User: The surface in question is a patch of strands and neighbouring loops on the energy transducer TonB from Acinetobacter baumannii, covered by a 63-residue minibinder.

The target sequence is PAMQQEYSKAQSTQVEHDDVVQVSSVDVLSFGGLDYDDRELKQQNRLVELRIRINEKGQPINIQLRQSSGIQSLDERVIQAARKSRFKPHKINGRAVTIVVDFPVQLKLNRGR

The starting binder is DKEIEALKKRLEKFGNVVGFPPSLAENIEKAEELYERAKKYLTPDQAEDFKDMIEYYKKKQQQ

Computed backbone of the complex, before any changes:
């Protein structure tokens, strides 16, 4: 029973061909173009939180919106910018793996936009 | 101070839009200590952005 539960957990977290690891953060090599102006922020700073699946080459392969800015058009632009972004590959014991990470994007007033 | 220069370059490159690298996100105490050392060399906008991101990761850590 304990051995079966342990195997079941391992099987549910194992990756058949690629390792998939949830991490707290990822280093960004480039972030895609994010185009908006201050009027679109409607007088407040905003935060978008994405959940991004990033492959062994540092490329985003799936993006889920975890926390909306409150404005759908801004959320869509942040998602598209993230699709164009590149991240530092995450390695475990020298081997690059696929990760899932929550990724914050701040949208700030008065930054010359 | 290599850490401050790296922080300034990152803030200039990405502005206010992206989260921390793992070295800071996973060690908020280090990030706060870096903020205190770096803040007089940062623009007000850079300091605000770094501080706000520290608060983001502090909240994530409490989940």
């Amino acid at each position: 029973p304990a051995m079966q539960q342990e195997y079941s957990k391992a099987q549910s977290t194992q990756v058949e061909h690629d390792d998939v690891v949830q991490v707290s953060s990822v280093d960004v090599l480039s972030f895609g173009g994010l185009d908006y102006d201050d009027r679109e922020l409607k007088q407040q700073n905003r935060l978008v939180e994405l959940r991004i699946r990033i492959n062994e080459k540092g490329q985003p392969i799936n993006i889920q919106l975890r926390q909306s800015s409150g404005i759908q058009s801004l959320d869509e632009r942040v998602i598209q910018a993230a699709r164009k972004s590149r991240f530092k590959p995450h390695k475990i014991n020298g081997r690059a793996v696929t990760i899932v990470v929550d990724f914050p994007v701040q949208l700030k007033l008065n930054r010359g936009r | 101070d290599k850490e401050i220069e790296a922080l300034k370059k990152r803030l200039e490159k990405f502005g206010n839009v992206v989260g921390f690298p793992p070295s800071l996100a996973e060690n908020i105490e280090k990030a706060e200590e870096l903020y205190e050392r770096a803040k007089k060399y940062l623009t007000p906008d850079q300091a605000e952005d770094f501080k706000d991101m520290i608060e983001y990761y502090k909240k994530k850590q409490q989940q």

How do they meet?

Advisor: All structures and binding outcomes here are computed, with none measured. A binder loop carrying Phe14, Val17 and Val18 lies against the target's Val28 to Phe31 and Phe103. The binder's fourth helix sets Asp45, Glu48, Asp49 and Asp52 opposite the target's Lys108 and Arg111, and Tyr56 and Lys60 against the target's Glu49. Each mutant is compared with the baseline, the best design so far.

User: Is the D52K mutant a stronger or weaker binder than the starting design?

Advisor: Much weaker, the prediction says. Binder Asp52 forms a salt bridge with the target's Lys108, whereas lysine only grazes target Asn45 and Gln106. Binder Asp45 and Glu48 lose salt bridges too, so the reversed charge probably unsettles the whole acidic cluster.

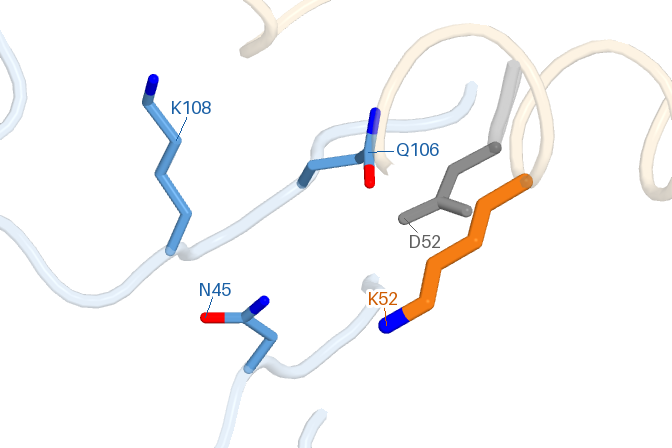
D52K, with the old side chain gray, the new one orange, and target residues Asn45, Gln106 and Lys108 blue. Here and below, any dashes link polar atoms that lie close in one sampled model; the description keeps to bonds found in a majority of the models.

User: Does P22E+E26G weaken or strengthen binding?

Advisor: It weakens predicted binding. In the binder's second helix, Pro22 rests on target Val26 and Asp27. Glutamate hydrogen-bonds to target His90 but brings negative charge close to Asp27, while Gly26 gives up a faint touch on target Ser24. Repulsion or a looser helix could be responsible.

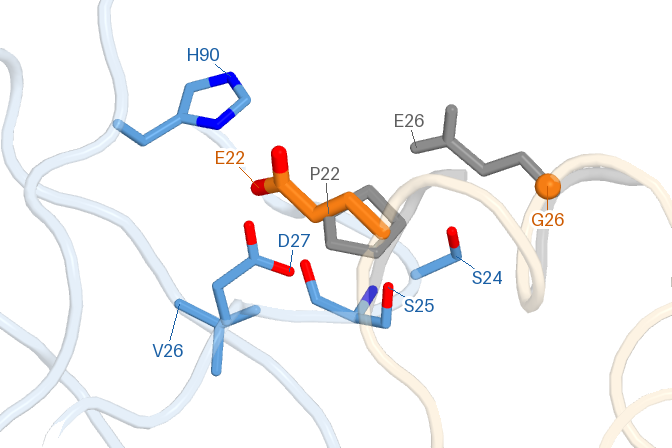
P22E+E26G beside target Ser24 to Asp27 and His90.

User: Would V18M+F20L count as affinity-maturing?

Advisor: Yes, predicted affinity improves. Binder Val18 leans on target Phe31 and Phe103; Met18 instead lies against target Pro104 and Gln106, pairing backbone to backbone with Pro104. Where Phe20 makes little contact, Leu20's backbone hydrogen-bonds to target Ser25. Binder Gly15 and Asp49 gain bonds to Gln106, though Lys13 and Met53 lose contacts. The loop seems better seated along the target's strand, and both replacements enter the baseline.

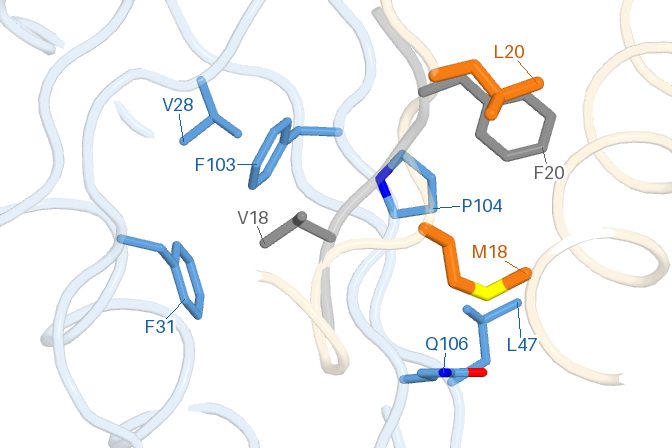
V18M+F20L near target Phe31, Phe103, Pro104 and Gln106.

User: Is F14G+D45E stronger or weaker than this baseline?

Advisor: It is predicted to be weaker. Binder Phe14 covers the target loop from Val28 to Phe31, which glycine has no side chain to do. Glu45 still lies against target Arg111 but lacks aspartate's salt bridge. Either loss could matter.

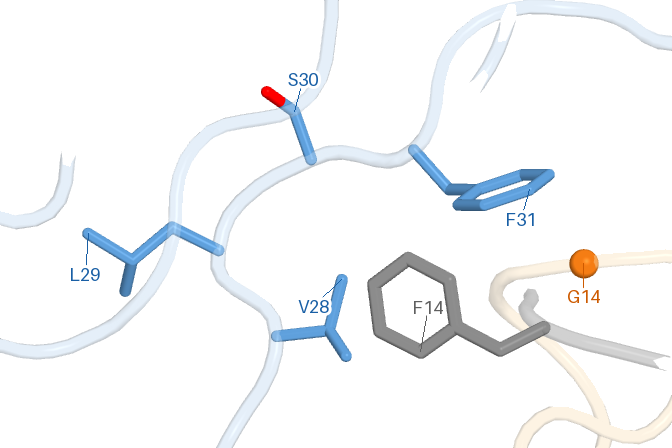
F14G, with target Val28, Leu29, Ser30 and Phe31.

User: What does N16Y+A25Y do to binding?

Advisor: It sharply weakens modelled binding. In the binder loop, Asn16 hydrogen-bonds to target Tyr36 and the backbone of Gln106. Tyrosine loses those bonds, keeping only the backbone pairing with Gln106 and contact with target Leu34. Binder position 25 hardly reaches the target either way, so I suspect the loss of the amide, though neither replacement is isolated.

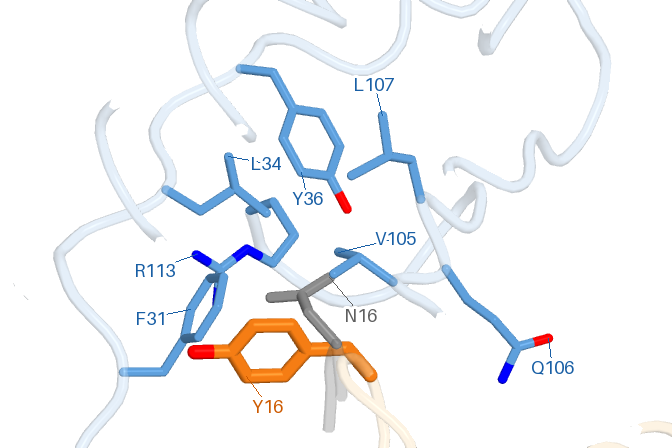
N16Y among target Leu34, Tyr36 and Gln106.

User: Does F14P mature affinity?

Advisor: No, it erodes predicted affinity. Proline abandons phenylalanine's place on target Val28 to Phe31 and meets target Arg111 instead. Binder Gly15 and Asn16 lose their bonds to target Gln106, which now pairs with binder Val17. This suggests the aromatic ring helps hold the loop in register.

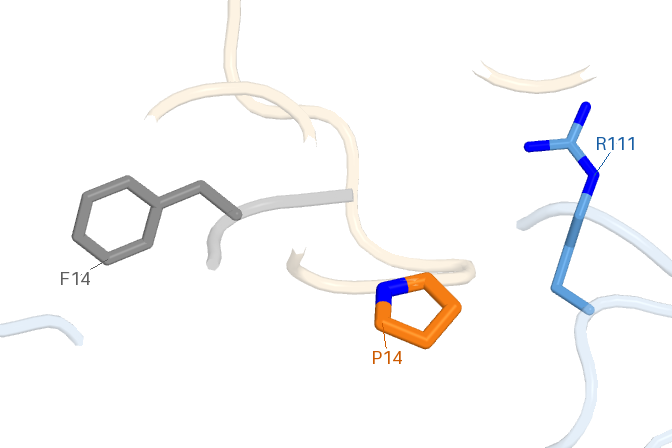
F14P and target Arg111, with the old binder laid onto the new pose.

User: Is P22N+K60I a stronger or weaker binder?

Advisor: Far weaker, as computed. Binder Asn22 makes hydrogen bonds to target Ser25, Val26 and Asp27 in the area proline occupies, but binder Leu20 loses its bond to Ser25. Isoleucine cannot reproduce binder Lys60's salt bridges with target Glu49 and Asp102. The new bonds apparently fail to repay those losses.

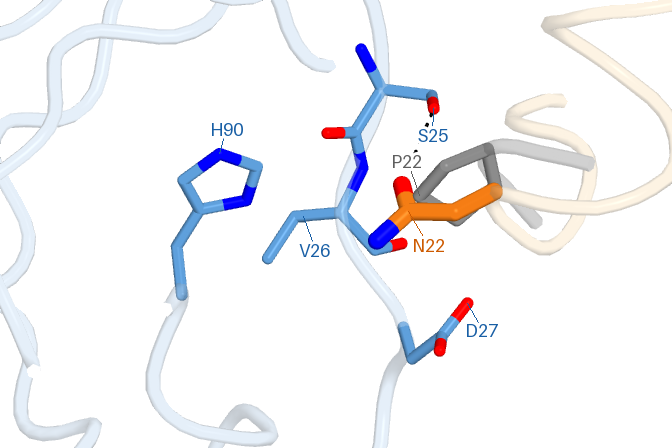
P22N next to target Ser25, Val26, Asp27 and His90.

User: Does F14Y+E48I strengthen binding or weaken it?

Advisor: The model has it weakening. Binder Tyr14 keeps most of phenylalanine's packing and hydrogen-bonds to the backbone of target Leu29. Ile48 forfeits glutamate's salt bridges with target Lys108 and Arg111. The missing charge is the likelier cause, but tyrosine is not tested alone.

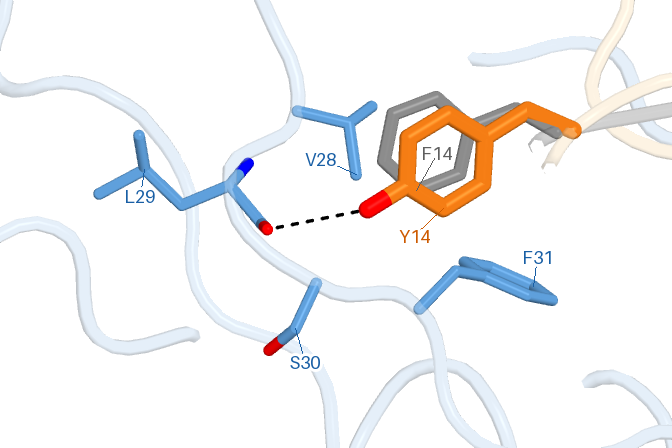
F14Y against target Val28 to Phe31.

User: Would K13V+E26Y be an affinity-maturing change?

Advisor: No, expected affinity falls. Val13, in the binder's first helix, drops lysine's marginal contact with target Leu29. Unlike glutamate, binder Tyr26 settles on target Ser24 and Ser25 and bonds to Ser24's backbone, while binder Tyr57 leaves Ser25. The new ring may merely trade one contact for another.

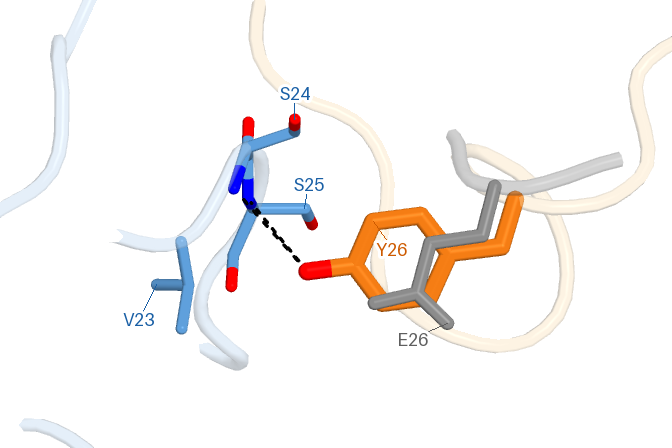
E26Y near target Val23, Ser24 and Ser25.

User: Is R10A+M18Y stronger or weaker than the baseline?

Advisor: Weaker, by prediction. Binder Arg10 only skims target Asp27 and Val28, so alanine removes little direct contact. Tyr18 turns to target Val28, Phe31 and Phe103, giving up methionine's backbone pairing with Pro104. Binder Phe14 loses hold of target Ser30 and Phe31, perhaps because the two rings compete.

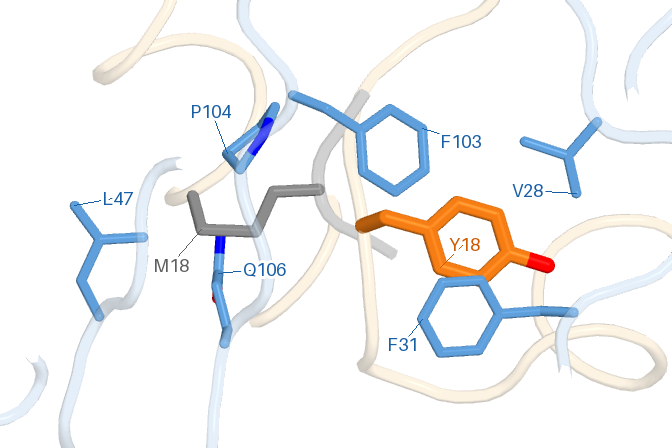
M18Y among target Val28, Phe31, Phe103 and Pro104.

User: How does E48Y+D49W affect binding?

Advisor: It weakens computed binding. Both binder acids form salt bridges with target Lys108 and Arg111, and those disappear. Tyr48 rests on Lys108 and bonds to target Asn45, while Trp49 just brushes target Gln106. The binder shifts position, and aromatic bulk looks a poor substitute for charge here.

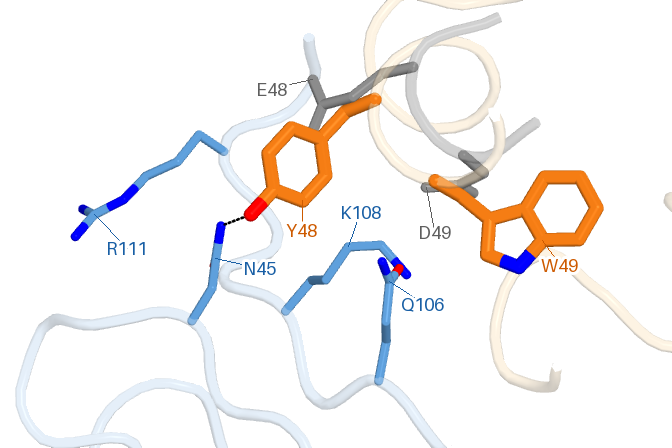
E48Y+D49W facing target Asn45, Gln106, Lys108 and Arg111.

User: Does D49N mature affinity?

Advisor: No, predicted affinity drops steeply. Binder Asn49 hydrogen-bonds to target Lys108 but lacks aspartate's salt bridges and its bond to target Gln106. Binder Asp45 also lets go of target Arg111. Since the side chains are nearly the same size, charge is probably what counts.

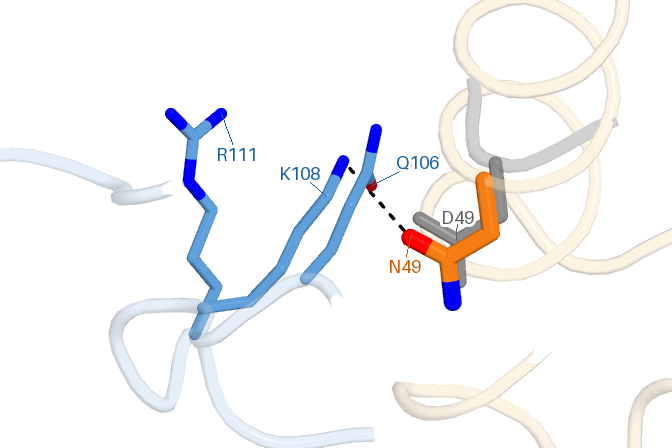
D49N with target Gln106, Lys108 and Arg111.

User: Is P21F stronger or weaker?

Advisor: It is predicted to be much weaker. Binder Pro21 scarcely meets target Ser25 and Asp27, and phenylalanine only grazes Ser25. Yet binder Phe14, Asn16 and Leu20 each lose a contact, which suggests proline works by shaping the loop.

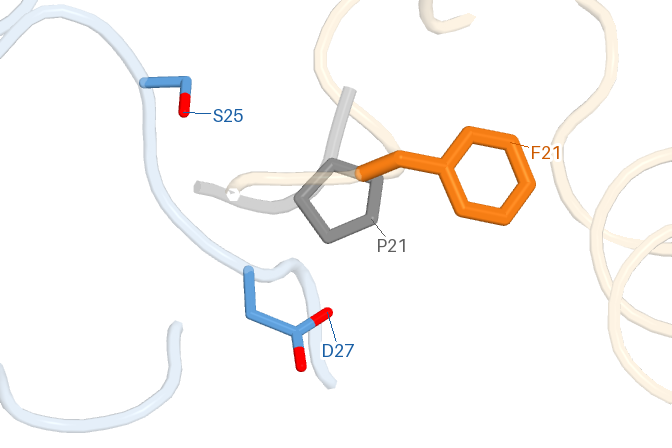
P21F beside target Ser25 and Asp27.

User: Does D49Y weaken or strengthen binding?

Advisor: It greatly weakens predicted binding. Tyrosine makes only glancing contact with target Gln106 and Lys108, so binder Asp49's salt bridges and hydrogen bond vanish. Binder Gly15 and Asn16 also lose backbone bonds to Gln106. Extra packing elsewhere does not appear to compensate.

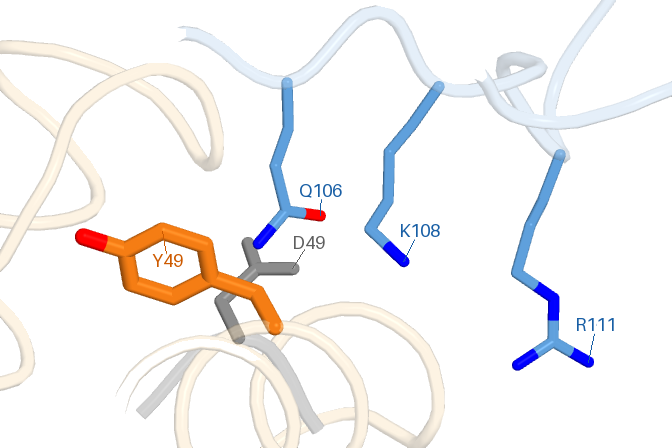
D49Y opposite target Gln106, Lys108 and Arg111.

User: Would L20F be considered affinity-maturing?

Advisor: No, modelled affinity declines. Either residue's backbone bonds to target Ser25, though with phenylalanine binder Pro22 loses contact with target Asp27. The contacts explain little, but this reversal indicates that leucine contributes to the gain from V18M+F20L.

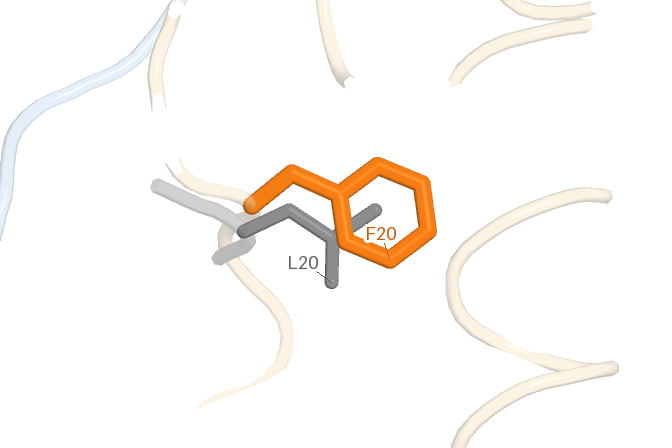
L20F, with no target residue near enough to draw.

User: Is the P21T mutant a stronger or weaker binder?

Advisor: Weaker, according to the model. Threonine skims target Ser25 and Asp27 as proline does. Farther away, binder Gly15 and Asp49 lose their bonds to target Gln106, and binder Asn16 leaves target Leu34. Again, proline's rigid backbone seems to support the loop.

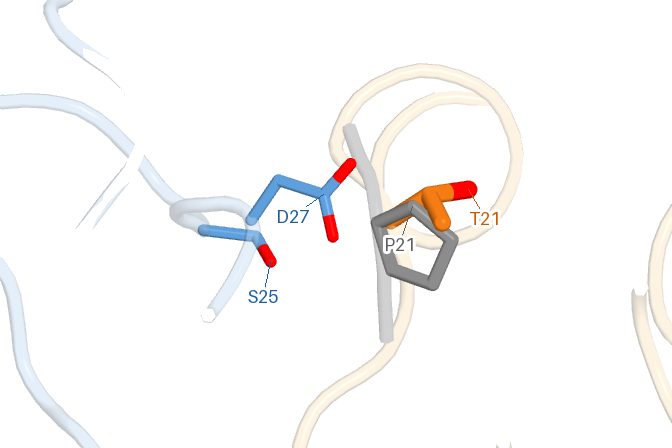
P21T alongside target Ser25 and Asp27.

User: What happens to binding with G19V+D49V?

Advisor: It weakens greatly in the prediction. Binder Gly19 hardly reaches target Pro104, whereas valine nestles against target Ser25, Val26, Phe103 and Pro104. Val49, however, loses the salt bridges to target Lys108 and Arg111. Given the other Asp49 mutants, that loss could hide any benefit at position 19.

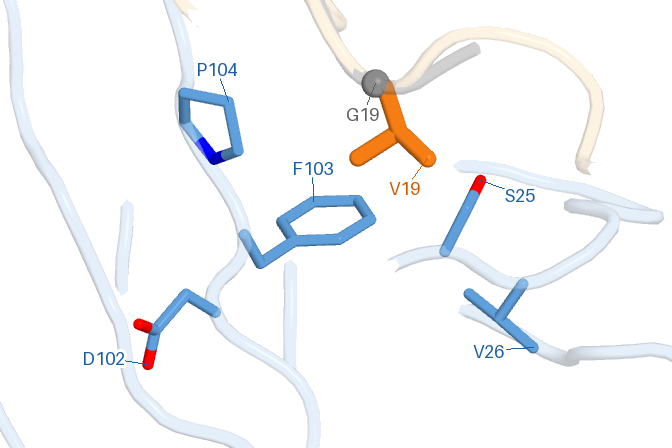
G19V among target Ser25, Val26, Phe103 and Pro104.

User: Does G19M mature affinity?

Advisor: Yes, predicted affinity rises. Methionine occupies space that glycine leaves open, against target Ser25, Val26 and Phe103. Binder Pro22 gains contact with Ser25, and binder Tyr57 trades its contact there for a hydrogen bond to the backbone of target Ser24. A flexible, nonpolar side chain plausibly suits this largely hydrophobic gap. Met19 joins the baseline.

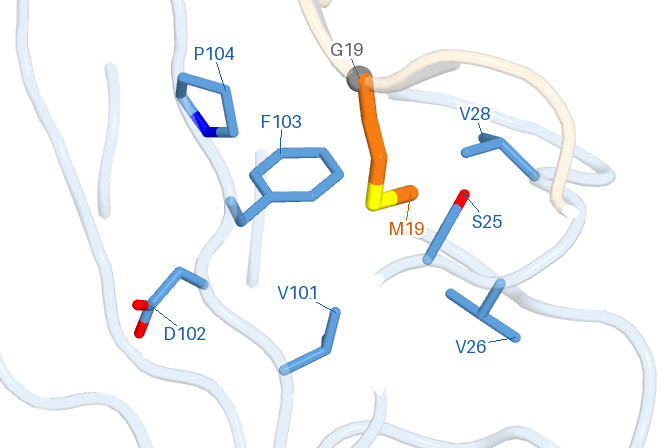
G19M among target Ser25, Val26, Val28 and Phe103.

User: Is M18D stronger or weaker than that baseline?

Advisor: Much weaker, as modelled. Binder Asp18 keeps methionine's backbone pairing with target Pro104 and its packing on Pro104 and Gln106, even adding a hydrogen bond to Gln106. The contacts do not explain the drop; one possibility is the cost of burying a charge near target Leu47 and Pro104.

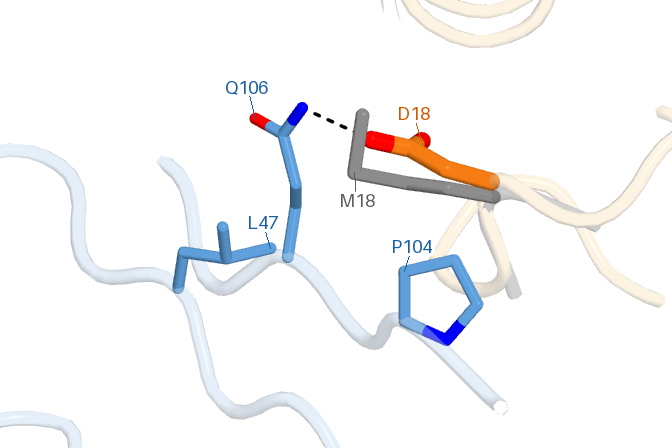
M18D near target Leu47, Pro104 and Gln106.

User: Which design is best overall?

Advisor: The one carrying V18M+G19M+F20L, which has a confidently modelled interface and is predicted to bind better than the starting design.

Its sequence is DKEIEALKKRLEKFGNVMMLPPSLAENIEKAEELYERAKKYLTPDQAEDFKDMIEYYKKKQQQ

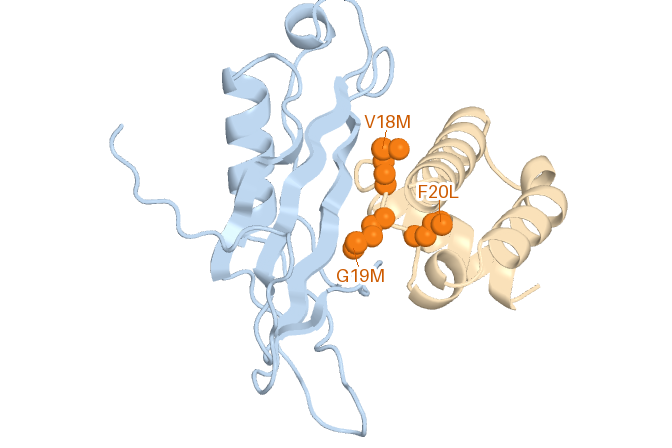
The final complex, with the target pale blue, the binder pale orange, and the side chains changed by V18M+G19M+F20L as orange spheres.

User: What does this target want from a binder?

Advisor: The predictions favor a loop that pairs its backbone with the target's Pro104 and Gln106 and covers the hydrophobic surface alongside. In the binder, that means phenylalanine at 14, methionines at 18 and 19, leucine at 20, and proline at 21, apparently for shape. Asn16 and Pro22 also look worth keeping, though each is only changed together with another residue.

They also favor an acidic helix facing the target's Lys108 and Arg111. The evidence is clearest for binder Asp49 and Asp52, with Asp45 and Glu48 in the same cluster. Farther along, binder Tyr56 and Lys60 engage the target's Glu49, and Lys60 also reaches the target's Asp102.

The changes to avoid are neutralizing or reversing the binder's acids, putting aspartate at 18, and replacing Pro21. Added aromatic bulk or extra hydrogen bonds bring no predicted gain in these mutants when they come at the expense of salt bridges or the loop's fit.